The target is a group 1 glycosyl transferase from Alphaproteobacteria.

Target sequence: MRRKRIVVIASLTRSLVNFRLELLKAMVAAGHEVIALAPDNDGQAIARLGAIGVSFQQIPMARTGTNPLADLRTLKTLYRLMRRLAPDIVLPYTMKPIIYGGLAARLAGVPRRFALFTGFGFIFSGSVTGLRATVLRRLSIGLYRSALKGCEAVFAYNEADALDIRRHRMVSATTPVIKVAGSGVDLTLFAASRPPPGPPIFLLIARLLREKGIAEFAAAARILKAKHRTARFQILGPFDPSPLSISKAEMDQWTREGAVEYLGETHDVSPYLTASTVFVLPSYYREGIPRSALEALSTGRPIITTNAPGCQETVVDGENGFRVEPRDVNALAAAQRAFLEDEELAAKMGANSRKLAEERFDVHKVNHTLLEAMGL

Starting minibinder: DEDIEEIKRRLGRLETLALQAFNFVINYSAYSSGYAPSSSKYYYSEEDAEVAVYAEDGEEAAEAFEKLGR

Every structure and binding outcome here comes from prediction, and nothing has been measured.

The first step puts glutamate in place of the binder's Gln20 and asparagine in place of Tyr42. Predicted affinity stays about level. Glu20, in helix 2, rests against the target's Pro68 and Leu72 as glutamine does. In the loop between helices 2 and 3, Asn42 keeps tyrosine's contacts with target Thr266 and His267 and adds hydrogen bonds to Glu265 and the His267 backbone. These bring no net gain, so the starting design remains the baseline.

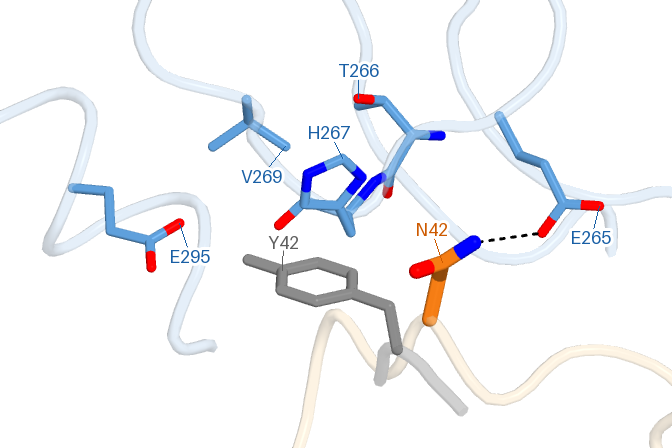
Asparagine in place of Tyr42 near target Glu265, Thr266 and His267, with the old side chain gray, the new one orange and target residues blue. Throughout, dashed lines are the polar contacts of just the one model drawn; the text follows the consensus of the predictions, so the two can differ.

With methionine in place of Gln20, the binder is predicted to bind better. The target partners are still Pro68 and Leu72, both nonpolar, and a flexible hydrophobic side chain probably suits them better than an amide that makes no hydrogen bond there. Met20 joins the baseline.

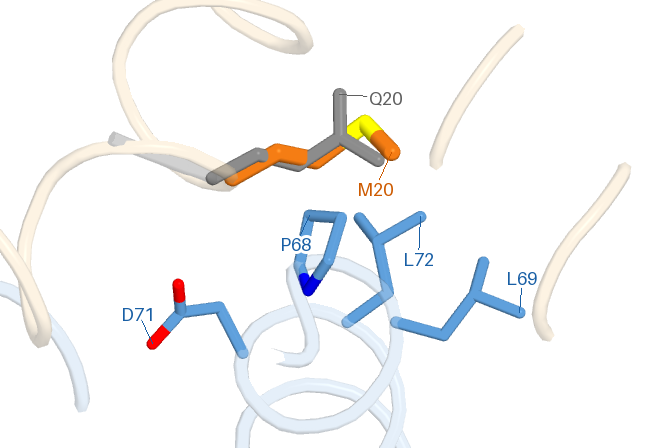
Methionine in place of Gln20, with target Pro68, Leu69, Asp71 and Leu72.

Next come leucine in place of Asp3, in helix 1, and serine in place of Glu46, in helix 3. Predicted affinity falls sharply, and the binder has no reliable placement on the target. In the baseline, Asp3 forms a salt bridge with target Arg80. Glu46 forms one with Arg20, hydrogen-bonds to Tyr157 and lies against Phe19 and Thr118. Both charges go at once, so this step cannot apportion the loss. Neither mutation is kept.

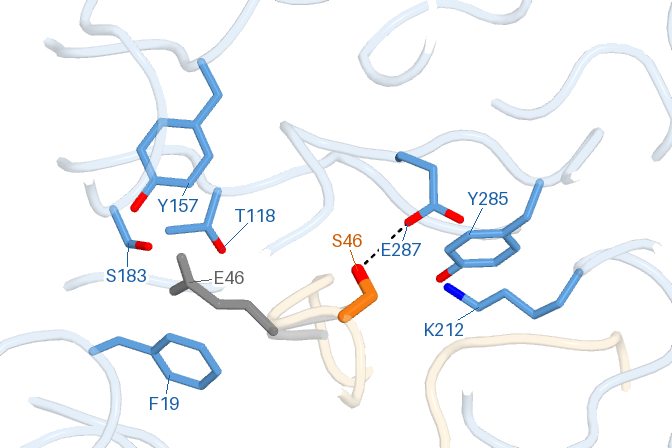
Serine in place of Glu46, with target residues including Phe19, Thr118 and Tyr157.

Methionine in place of Glu46, on its own, is predicted to weaken binding greatly, again leaving the binder's position uncertain. Methionine has roughly glutamate's reach but cannot pair with target Arg20 or match its hydrogen bond to Tyr157. Filling the space is apparently not enough, and Glu46 stays.

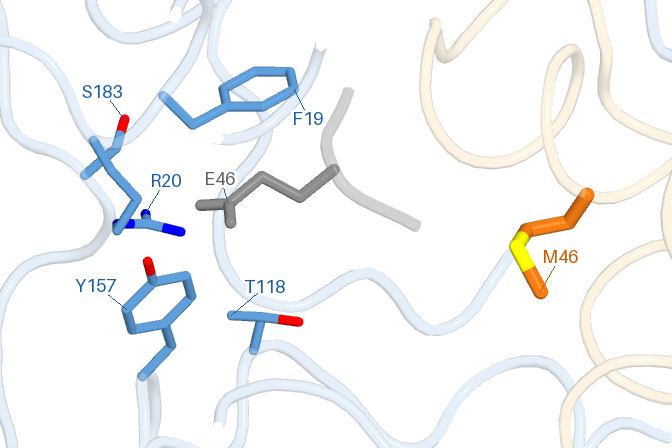
Methionine in place of Glu46, laid onto the baseline's pose, near target Phe19, Arg20 and Tyr157.

Glutamine in place of Glu46 is predicted to bind worse, though the drop is smaller. Gln46 still touches target Phe19 and Thr118, but the salt bridge to Arg20 becomes a neutral hydrogen bond, and the bond to Tyr157 disappears. Since glutamine has nearly glutamate's shape, the comparison suggests that the carboxylate itself matters. The baseline is unchanged.

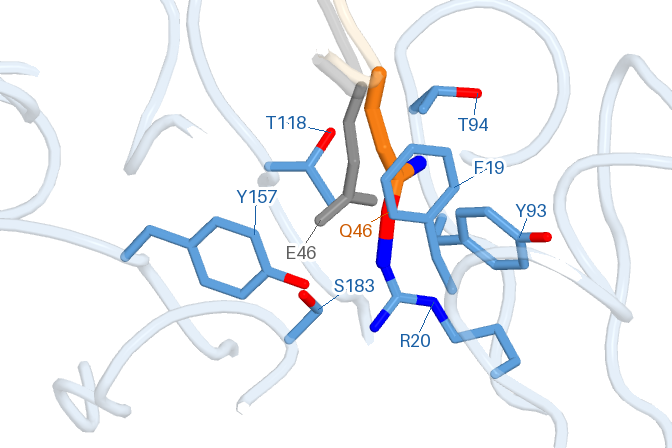
Glutamine in place of Glu46, among target Phe19, Arg20, Thr118 and Tyr157.

The following step puts alanine in place of Ser33, at the end of helix 2, and predicted affinity rises. Serine's hydrogen bond to the backbone of target Ser127 gives way to simple packing against that residue, while the binder's Ser29 gains contact with target Leu136. Alanine favors helices more than serine does, which may outweigh the lost bond. Ala33 is carried forward.

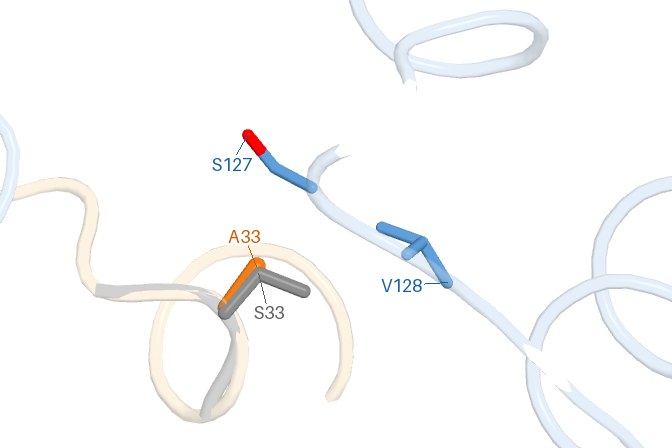
Alanine in place of Ser33, beside target Ser127 and Val128.

Glutamine in place of Glu47 and isoleucine in place of Val51, both in helix 3, leave predicted affinity essentially unchanged. Gln47 keeps glutamate's contacts with target Gly119 and Tyr285 and adds hydrogen bonds to Thr118 and the backbones of Gly119 and Gly121. Ile51 reaches Tyr285 as well as valine's partner, Phe122. A richer set of contacts need not mean a better design, and the pair is set aside.

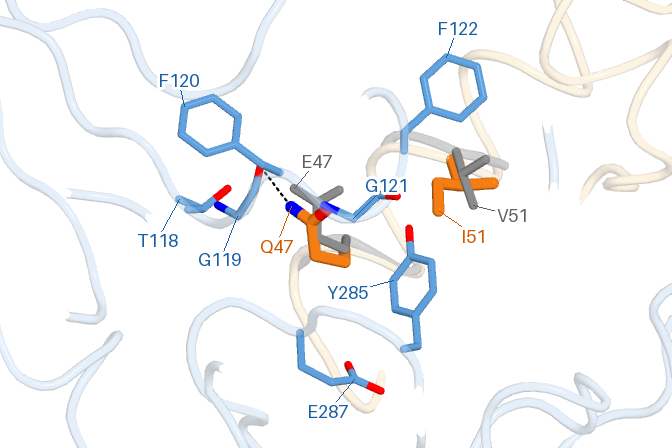
Glutamine in place of Glu47 and isoleucine in place of Val51, near target Gly119, Phe122 and Tyr285.

With tryptophan in place of Leu19, in helix 2, predicted affinity falls steeply. Leucine sits among the target's Leu75, Tyr100 and Leu103. Tryptophan reaches Ile99 and Leu143 but lets go of Leu75, and the binder's Ala18 and Phe22 lose contact with target Leu143 and Lys96, respectively. The large ring probably crowds this hydrophobic patch and shifts the helix. Leu19 is retained.

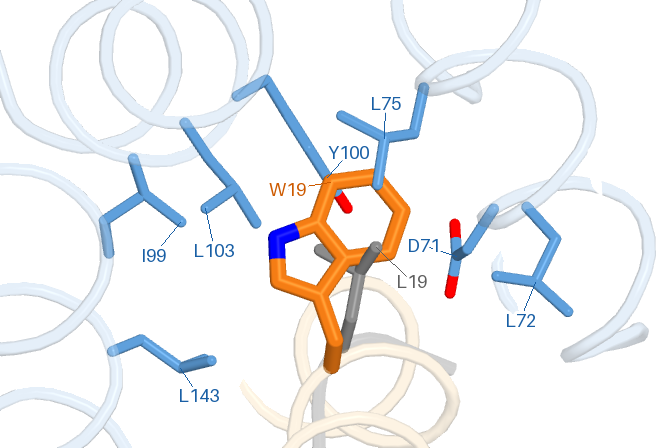
Tryptophan in place of Leu19, with target Leu75, Ile99, Tyr100, Leu103 and Leu143.

Two helix 3 mutations, glutamine in place of Asp57 and glutamine in place of Ala61, are together predicted to strengthen binding. Position 57 trades its salt bridge with target Lys96 for a hydrogen bond and now lies against Arg63. Where alanine only touches target Gly65, Gln61 hydrogen-bonds to its backbone and also meets Thr64. Longer polar side chains may fit this target loop better, although neither can be credited separately. Both enter the baseline.

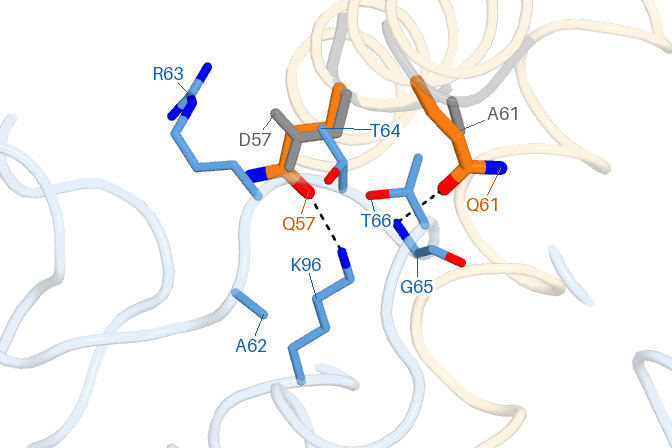
Glutamine in place of both Asp57 and Ala61, near target Arg63, Thr64, Gly65 and Lys96.

Predicted affinity rises with glutamate in place of Asp3 and valine in place of Ile26. Glu3 preserves the salt bridge to target Arg80 and the contact with Lys76, and its longer chain also packs along Arg80. Val26, in helix 2, stays against target Met95 and Lys96 but no longer reaches Leu136. The contacts do not settle which mutation helps, and both are adopted.

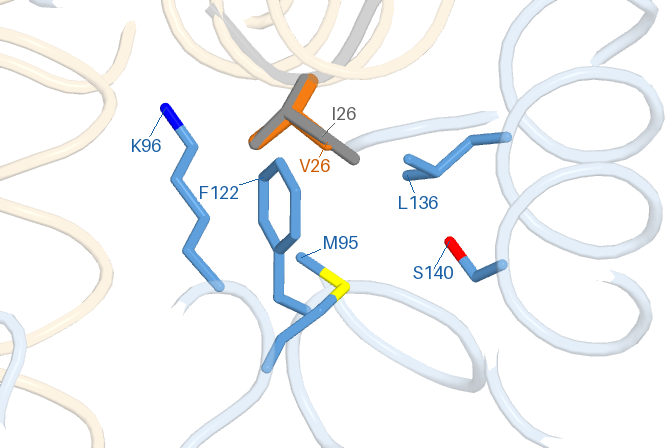
Valine in place of Ile26, with target Met95, Lys96 and Leu136.

Phenylalanine in place of Ile7, in helix 1, is predicted to weaken binding. The ring adds target Tyr79 and Leu107 to isoleucine's partners, Leu75 and Lys76. However, the binder's Asp1 loses its salt bridge with target Lys76, and Glu3 stops packing against Lys76 and Arg80. The extra bulk may lift the start of the helix away, and the baseline keeps Ile7.

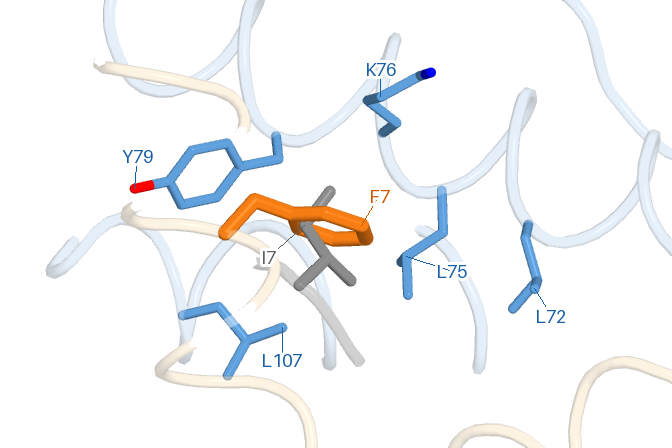
Phenylalanine in place of Ile7, near target Leu75, Lys76, Tyr79 and Leu107.

With arginine in place of Leu11, also in helix 1, the design is predicted to bind far worse. Leucine lies against target Leu107, whereas arginine finds no lasting partner. The binder's Ile4 also loses target Leu72 and Lys76, and Asp1 loses its salt bridge. A charge on this nonpolar face probably unsettles the whole helix, so Leu11 stays.

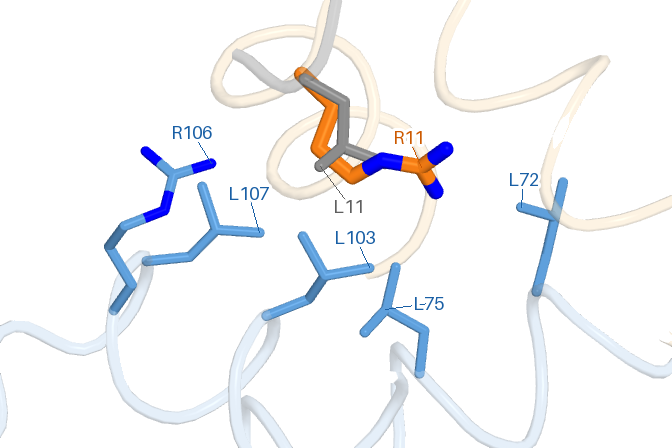
Arginine in place of Leu11, with target Leu103, Arg106 and Leu107.

Leucine in place of Glu3, combined with lysine in place of Glu47, makes predicted affinity fall. Leu3 rests on target Lys76, Tyr79 and Arg80 but cannot form the salt bridge. Lys47 hydrogen-bonds to the backbone of target Gly119, while glutamate's bonds to Tyr285 and the Phe122 backbone are lost. Either mutation could be responsible, and neither is kept.

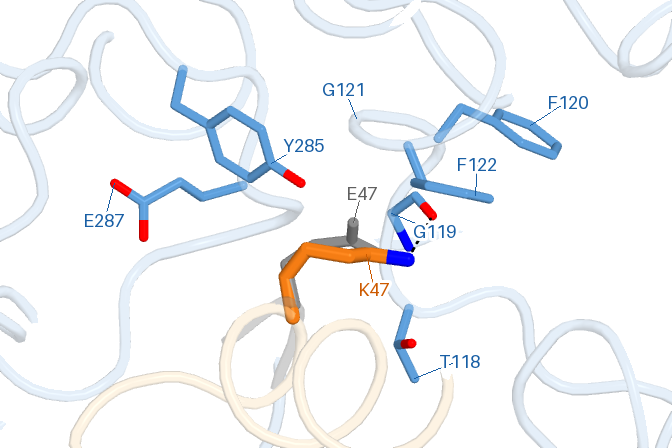
Lysine in place of Glu47, near target Gly119, Phe122, Tyr285 and Glu287.

The best design carries Glu3, Met20, Val26, Ala33, Gln57 and Gln61. Its interface is modelled with confidence, and it is predicted to bind far better than the starting design.

Final sequence: DEEIEEIKRRLGRLETLALMAFNFVVNYSAYSAGYAPSSSKYYYSEEDAEVAVYAEQGEEQAEAFEKLGR

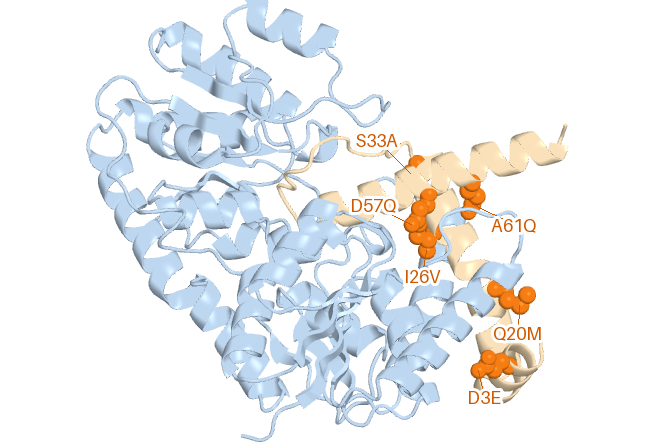
The final complex, with the target pale blue, the binder pale orange and side chains that differ from the start as orange spheres.

Against this target, the predictions favor glutamate at binder position 46, where it meets target Arg20 and Tyr157; even glutamine falls short. They also favor hydrophobic side chains of moderate size along helices 1 and 2: isoleucine at 7, leucine at 11 and 19, and methionine at 20, covering the target's Pro68, Leu72, Leu75, Tyr100, Leu103 and Leu107. Alanine suits position 33, near the target's Ser127 and Val128.

Support is less direct for glutamate at 3 facing target Arg80, valine at 26 against Met95 and Lys96, and glutamines at 57 and 61 beside the Arg63 to Gly65 loop, since these arrive in pairs. The predictions argue against aromatic bulk at 7 or 19, arginine at 11, removing the charge at 46, and combining leucine at 3 with lysine at 47.